The starting design is a 119-residue nanobody that sits against a bacterial DUF3037 domain-containing protein, using all three CDR loops and part of its framework. Every structure and outcome here is computed, so the verdicts describe predicted interface quality, with no experiment behind them.

Target sequence: MTQRAAASRSISYDFAVLRIVPHVYVGAFVPVGVIVHARTEEFIAMRAVEDAAALRERVSGIDHELLGRYLRACRAVAEGEPSAGPVALAPPSERFHWLTAPRSDVIQSSPIHAGLCDDPRKALDELYDRFVAIG

Starting nanobody: QVQLVESGGGLVQPGGSLRLSCAASGFTLSIYWMYWVRQAPGKGPEWLSHMEPRSGDTKYTDSVKGRFTISRDNAKNTLYLQMNSLKPDDTAVYYCVALNPPEPDLHYWGQGTQVTVSS

The two are predicted to dock like this:
């Protein structure tokens, strides 16, 4: 690996927070994952709370086993696993678009935000710590 | 019982055209993400194109952009792939795939239709 860590290199990235919108809480969101996309690096990755027991500690009134399965499937799409279906076969930018597209279910994406980083993987971990792990 | 049935494949000479159809039943096609995927002999599956639900916005992989056109007829609940300027490299089994975002691990595949481009 020869990836530069020099301060002069800035990689533009987009990110979104995956969050649960419980039926009983209008405007209340429970963050459960982060997706990062860096187009110039053909980079996409996702981190999420996928374990049902861990999800149970964060949100009530929902099927935690189903939620965990959903999040694992999303990560498989993000990682491009061929068995995860047709979206996983698409380029990283299309996988990110699909994962962050507006939807009307319990799990929704935040708006897409932009940033600059030296390393998109490191940016993902920092965003996860900030938005998901402290929850 | 969700079903996708592809048709319109066949043997065609290089430079020729074919129009593939994908008839959907058991669900409303326009509210799903619809895909065309192909698999050439000895290769893994390749994403070609998709159409977004409702808006109908389309995207294409670079190797088919400008030559292939995805479209749908909501009244017939049918997806199409118009393939022009066909090349031997386009020889593959072509699949129609439907995906509903709330269930990302639940995707429906047709049986596929063979396209062979040979002189």
């Amino acid at each position: 690996m020869t990836q530069r860590a020099a301060a002069s290199r800035s990689i533009s990235y987009d990110f979104a927070v995956l969050r649960i919108v419980p039926h009983v809480y209008v405007g209340a969101f429970v963050p459960v994952g982060v997706i990062v996309h860096a187009r110039t690096e053909e980079f996409i990755a996702m981190r999420a709370v996928e374990d049902a027991a861990a999800l149970r500690e964060r949100v009530s009134g929902i099927d935690h086993e189903l939620l965990g399965r959903y999040l694992r499937a999303c990560r498989a799409v993000a990682e491009g696993e061929p068995s995860a279906g047709p979206v996983a076969l698409a380029p990283p930018s299309e996988r990110f678009h699909w994962l962050t597209a507006p939807r009307s279910d319990v799990i929704q994406s935040s708006p897409i935000h932009a940033g600059l980083c030296d390393d998109p993987r490191k940016a993902l971990d920092e965003l996860y710590d900030r938005f998901v792990a402290i929850g | 019982q969700v079903q996708l049935v592809e048709s319109g494949g066949g043997l065609v000479q290089p430079g020729g055209s074919l129009r593939l159809s994908c008839a959907a039943s058991g669900f409303t096609l326009s509210i799903y993400w619809m895909y065309w995927v192909r698999q050439a002999p000895g290769k893994g599956p390749e994403w070609l194109s998709h159409m977004e639900p409702r808006s109908g916005d389309t995207k294409y992989t670079d190797s088919v952009k400008g030559r292939f056109t995805i479209s749908r007829d909501n009244a017939k609940n049918t997806l199409y792939l118009q393939m022009n300027s066909l090349k031997p490299d386009d020889t593959a089994v072509y699949y129609c795939v439907a995906l509903n975002p709330p269930e990302p691990d639940l995707h429906y595949w047709g049986q596929g239709t063979q396209v062979t481009v040979s002189s």

Numbering runs sequentially along each chain and follows no antibody scheme. The binder's Tyr35, Val37, Pro45, Trp47, Val97 and His107 cover a mostly nonpolar stretch of the target, from Gly85 to Pro91. Its Trp33, Leu99 and Pro104 gather around the target's Trp98. Polar links join binder Glu52 to target His97, binder Lys59 to target Glu94, and binder Asp105 to target Arg69.

Each trial makes a replacement in the best design so far, called the parent.

## Trial 1: Leu99Phe

Does predicted binding get worse or better with Leu99Phe? Worse, most likely. In the binder's CDR3, Leu99 rests against the target's Val87 and Trp98. Phenylalanine offers a flat ring that is also hydrophobic, yet the variant cannot be placed reliably on the target. Hydrophobicity alone seems insufficient here, and leucine stays.

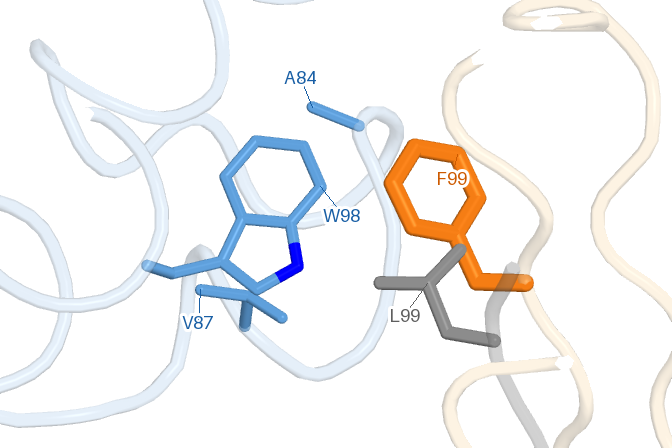
Leu99Phe, with the old side chain in gray, the new one in orange, and target residues Ala84, Val87 and Trp98 in blue. Only one of the repeated predictions is pictured each time, with dashes for its possible hydrogen bonds; the discussion ignores those that don't recur across predictions.

## Trial 2: Tyr35Phe

Does Tyr35Phe make the binder stickier? Yes, it is predicted to, and the variant becomes the parent. Both rings at this CDR1 position lie against the target's Pro86 and Val87. Only the hydroxyl is removed, so a plausible reason is that this nonpolar patch prefers a neighbor with no polar group to bury.

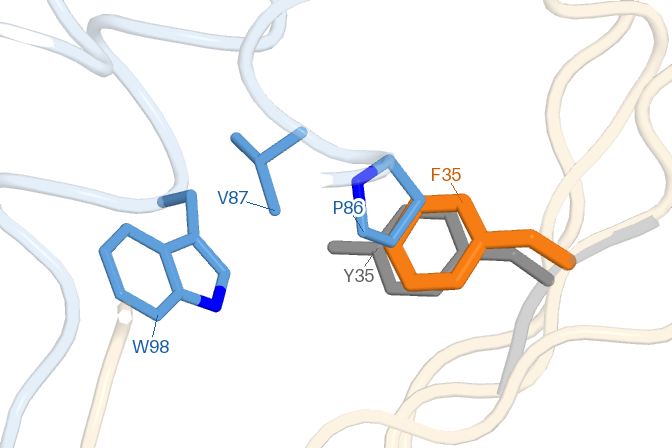
Tyr35Phe beside the target's Pro86, Val87 and Trp98.

## Trial 3: Leu99Ile

Is Leu99Ile better, worse or a tie? The prediction is a tie, so the parent stands. In this parent, the binder's leucine touches target Trp98. Isoleucine touches target Pro86 instead, while binder His107 gains contact with target Ala84 and a hydrogen bond to its backbone. The gains and the loss appear to balance.

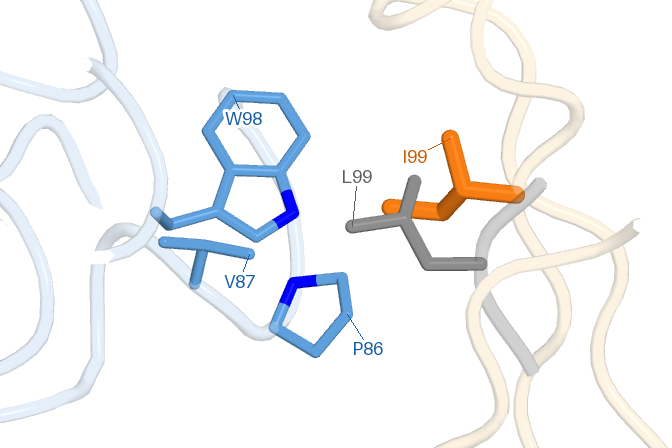
Leu99Ile among the target's Pro86, Val87 and Trp98.

## Trial 4: His107Lys

Should His107Lys count as a downgrade? Yes, a large predicted downgrade, and it is dropped. This CDR3 histidine lies against the target's Gly85 and Pro86, and with lysine no dependable binding pose emerges. A compact ring may suit that uncharged surface better than a flexible, charged chain.

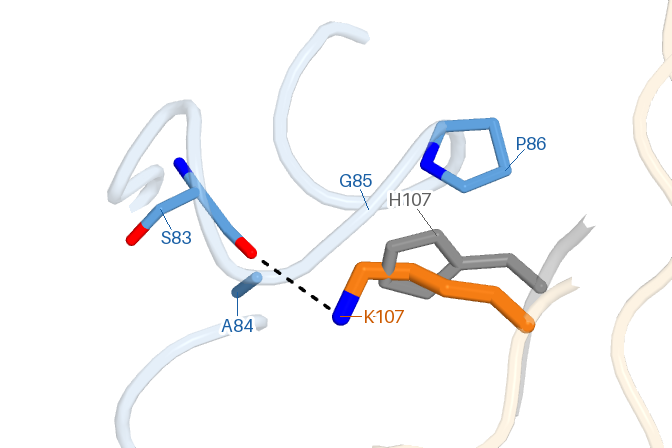
His107Lys next to the target's Ser83, Ala84, Gly85 and Pro86.

## Trial 5: Lys59Asn

Is binding expected to get worse or better with Lys59Asn? Worse, so lysine remains. From CDR2, Lys59 forms a salt bridge with the target's Glu94. Asparagine still touches that glutamate and hydrogen bonds to it, but it is neutral, which suggests that the charge pairing is worth having.

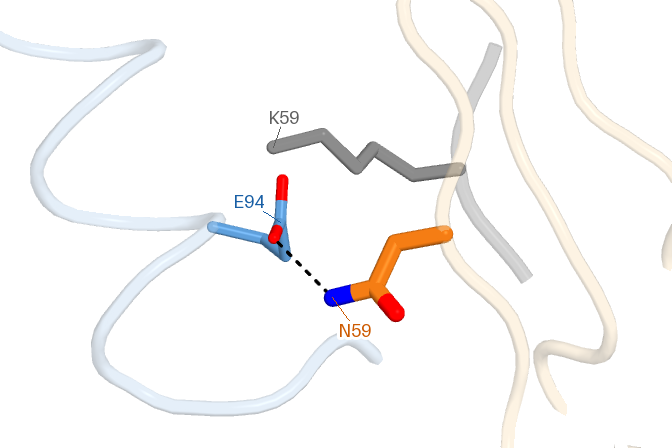
Lys59Asn facing the target's Glu94.

## Trial 6: Pro101Asn

Does Pro101Asn make the nanobody stickier? Yes, by prediction, and it joins Phe35 in the parent. The CDR3 proline only grazes the target's Trp98 and Arg103, whereas asparagine hydrogen bonds to Arg103. Nearby, binder Pro102 gains contact with target Arg103 and Asp105, and binder Pro104 with target Cys74. The benefit could come from the new bond, from a loop freed of one proline's constraint, or from both.

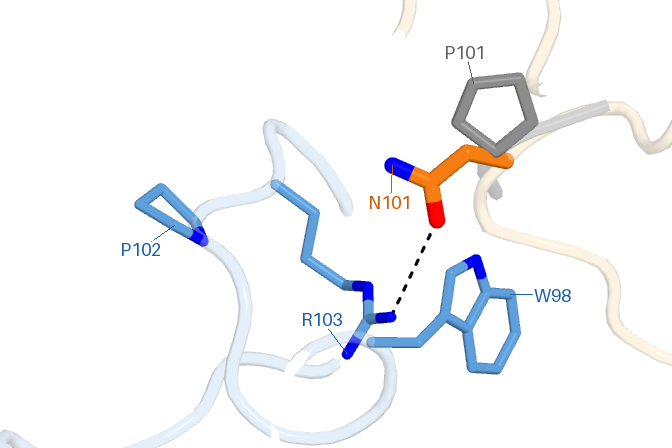
Pro101Asn with the target's Trp98, Pro102 and Arg103.

## Trial 7: Pro102Ser

Which describes Pro102Ser: better, worse or tied? It is computed as tied, and proline stays. The binder's Pro102, in CDR3, touches target Arg103 and Asp105, and its backbone hydrogen bonds to target Tyr70. Serine keeps only Asp105 but adds a hydrogen bond to it, while binder Asn101 settles against target Trp98 and Arg103. It looks like an even trade.

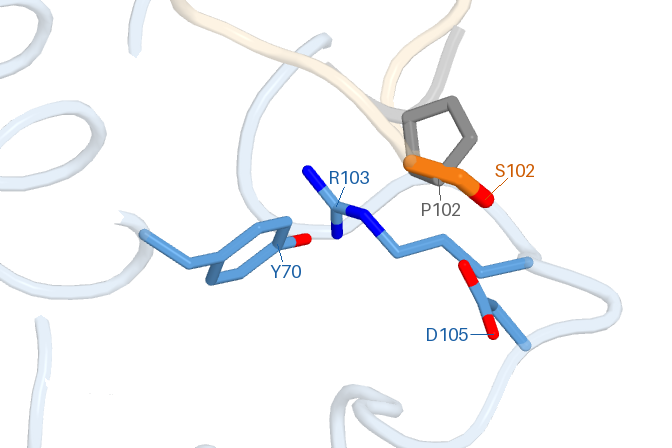
Pro102Ser on the binder, near the target's Tyr70, Arg103 and Asp105.

## Trial 8: His50Lys

Is His50Lys a step down from the parent? Yes, a steep one in the prediction, so it is discarded. His50, in CDR2, sits against the target's Glu94. Lysine might seem a natural partner for a glutamate, but the variant finds no convincing way to dock. The histidine's shape may matter more here than a full positive charge.

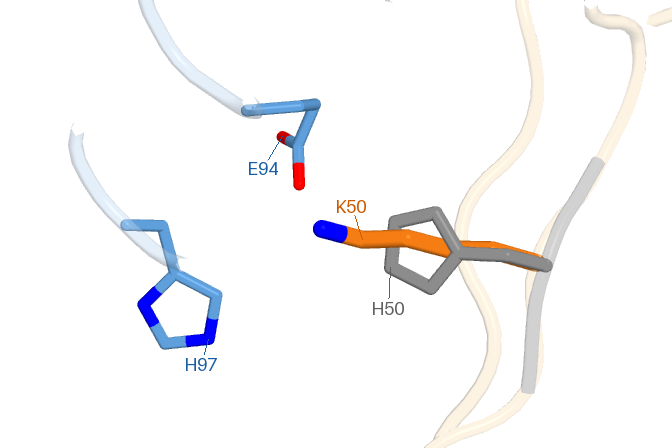
His50Lys, with the variant laid onto the parent's pose, beside the target's Glu94 and His97.

## Trial 9: Leu99Gly

Does modelled binding get worse or better with Leu99Gly? Far worse, and the parent is unchanged. Glycine removes the side chain that meets the target's Trp98, and the binder's placement becomes uncertain. Lost hydrophobic contact and a floppier CDR3 are both plausible causes.

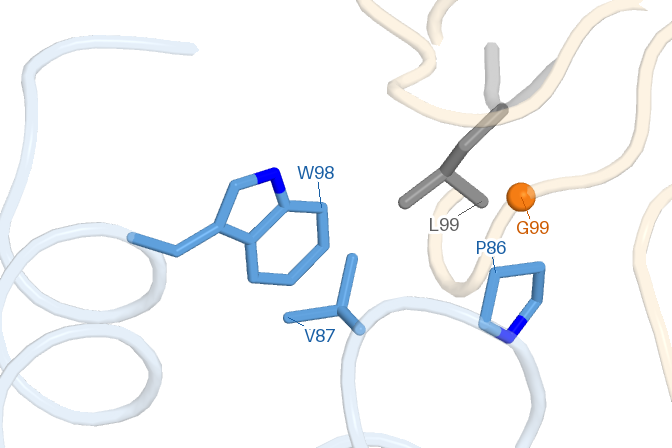
Leu99Gly near the target's Pro86, Val87 and Trp98.

## Trial 10: Pro104Val

Does Pro104Val make the binder stickier? No, it is predicted to be much less sticky, so proline is kept. Both residues at this CDR3 position touch the target's Tyr70, Ala73, Cys74 and Trp98. Binder Pro102 loses contact with target Arg103, but that hardly explains so large a drop. Proline's rigidity may help hold the loop in shape.

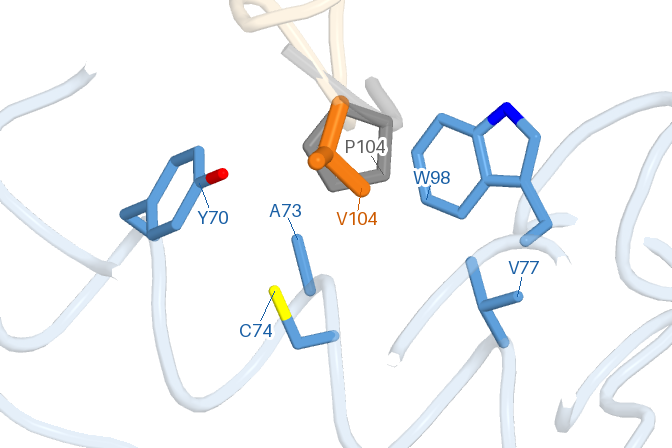
Pro104Val among the target's Tyr70, Ala73, Cys74, Val77 and Trp98.

## Trial 11: Asn101Tyr

Would you call Asn101Tyr better, worse or a tie? It is a predicted tie, and asparagine stays. The hydrogen bond to target Arg103 gives way to bonds with the backbone of target Ala101 and Pro102, and the tyrosine leans on Ala101 and Arg103. Two quite different polar side chains seem to serve about equally well.

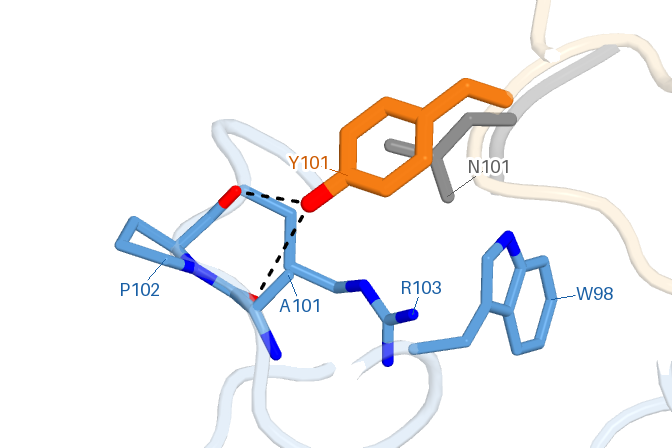
Asn101Tyr beside the target's Trp98, Ala101, Pro102 and Arg103.

## Trial 12: Leu99Tyr

Should Leu99Tyr be considered a downgrade? No, it is a predicted upgrade and becomes the parent. Where leucine touches only target Trp98, tyrosine also reaches Gly85, Pro86 and Val87 and hydrogen bonds to the backbone of Val87. That bond may help explain why it fares better than phenylalanine, though the two trials have different parents.

The nanobody also shifts. Its Val37 moves from target Leu89 to Pro86, and its Pro102 leaves target Arg103 and Asp105 for Ala73 and Cys74.

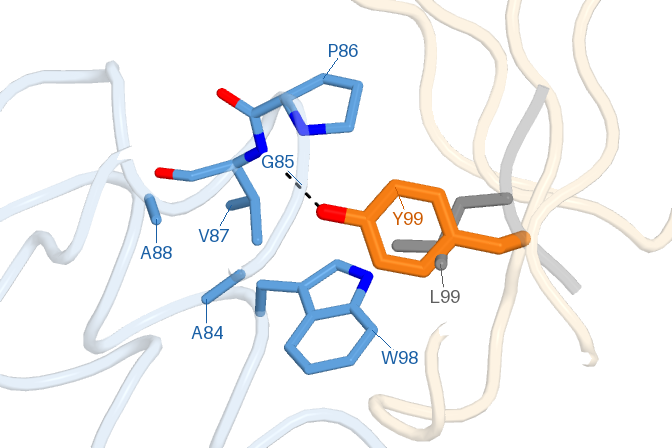
Leu99Tyr with the target's Ala84 to Ala88 stretch and Trp98.

## Trial 13: Tyr99Ile

Does predicted binding get worse or better with Tyr99Ile? Better, most likely, and isoleucine is carried forward. It gives up target Gly85 and the hydrogen bond to Val87, but still touches Pro86, Val87 and Trp98, and its own backbone now hydrogen bonds to Trp98. Binder Trp33 also reaches target Ala101, and binder Pro104 reaches target Ala84.

Isoleucine only ties with leucine in trial 3, yet here it beats a residue that beats leucine. The one other sequence difference is the binder's Asn101, which may let CDR3 adopt a shape that suits isoleucine.

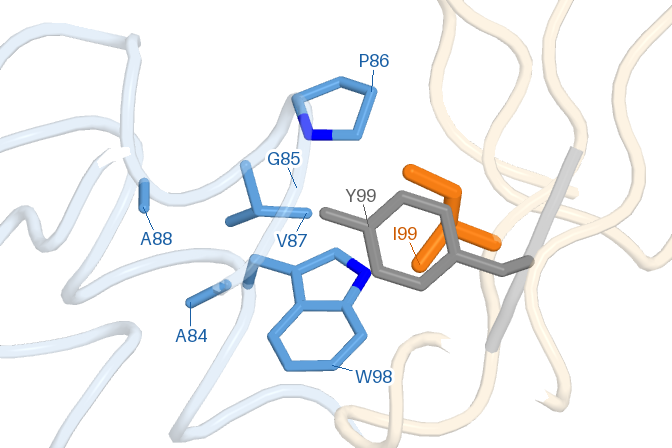
Tyr99Ile with the target's Ala84 to Ala88 stretch and Trp98.

## Trial 14: Pro102Ser

Does Pro102Ser make this parent stickier? No, it is computed to be far less sticky and is set aside. The binder's Pro102 now nestles among target Tyr70, Ala73, Cys74 and Trp98, while serine touches only target Asp105. Hydrogen bonds from binder His50 to target Glu94 and from binder Ile99 to target Trp98 disappear. Gains elsewhere, including a salt bridge from binder Lys59 to target Glu94, do not compensate.

The same replacement is neutral in trial 7. It probably costs more here because the proline has moved into a largely hydrophobic site.

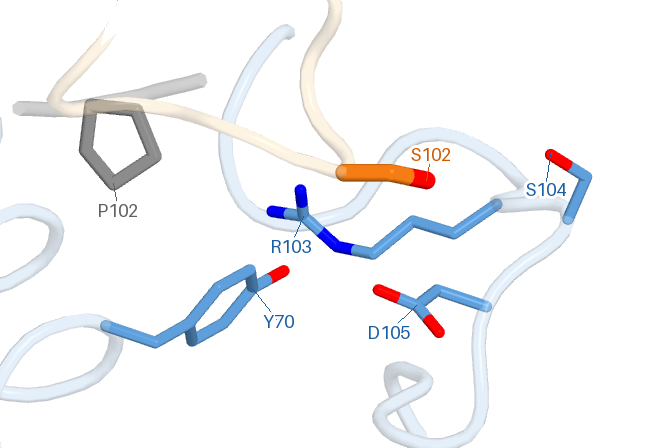
Pro102Ser, with the parent laid onto the variant's pose, near the target's Tyr70, Arg103, Ser104 and Asp105.

## Trial 15: Val97Gly

Does Val97Gly come out better, worse or tied? Worse, by prediction, so valine stays. At the base of CDR3, Val97 presses on the target's Pro86, which glycine scarcely reaches. The binder shifts and picks up some contacts, but its Trp33 loses target Ala101, its Val37 loses target Pro86, and its Ile99 loses the hydrogen bond to target Trp98. Valine may act as a brace for that arrangement.

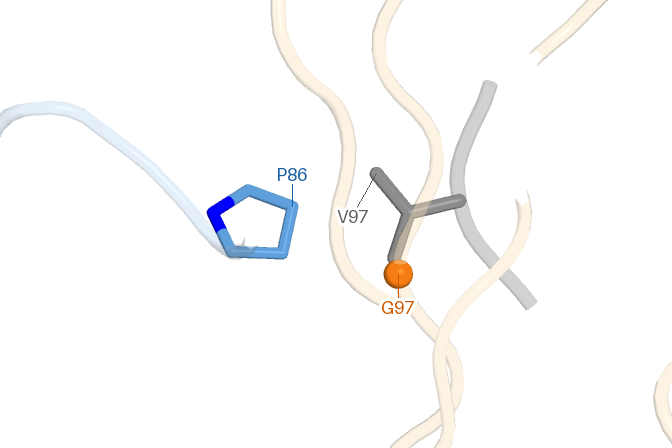
Val97Gly beside the target's Pro86.

## The resulting design

The best design comes from trial 13 and differs from the start by Tyr35Phe, Leu99Ile and Pro101Asn. It is predicted to be far better than the starting nanobody, and its interface is modelled with confidence.

Final sequence: QVQLVESGGGLVQPGGSLRLSCAASGFTLSIYWMFWVRQAPGKGPEWLSHMEPRSGDTKYTDSVKGRFTISRDNAKNTLYLQMNSLKPDDTAVYYCVAINNPEPDLHYWGQGTQVTVSS

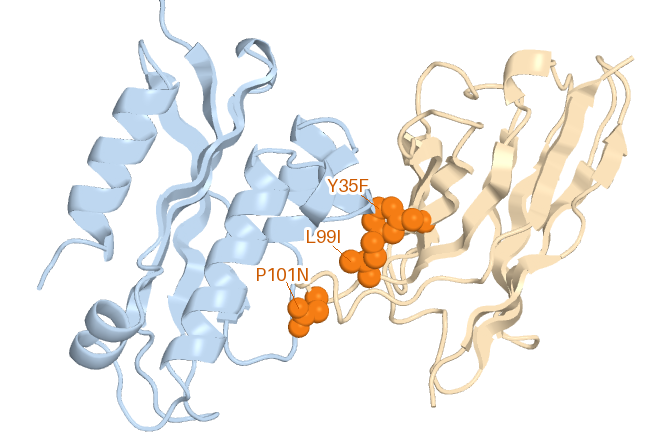
The whole final complex, with the target in pale blue, the binder in pale orange and the side chains that differ from the start as orange spheres.

## What this target wants

The predictions favor nonpolar cover for the target's Pro86, Val87 and Leu89, supplied by the binder's Phe35 and Val97 and by its framework residues Val37, Pro45, Trp47 and Trp109. Around the target's Trp98, they favor a close hydrophobic fit, made by binder Trp33, Ile99 and Pro102. Shape and context matter at binder position 99, where isoleucine does best once Asn101 is present. Position 101 itself accepts either asparagine or tyrosine in the parent tested, both able to hydrogen bond.

Among the polar contacts, the target's Glu94 is best served by histidine at binder position 50 and lysine at 59. The binder's Glu52 and Glu103 pair with target His97 and Arg69, though no trial tests them.

The predictions disfavor glycine at binder positions 97 and 99, lysine in place of His50 or His107, and valine in place of Pro104. Phenylalanine at 99 also fares worse in the starting design. Pro102 is worth keeping once it sits against the target's Tyr70 to Cys74 helix, since a replacement that is harmless in one predicted pose can be costly in another.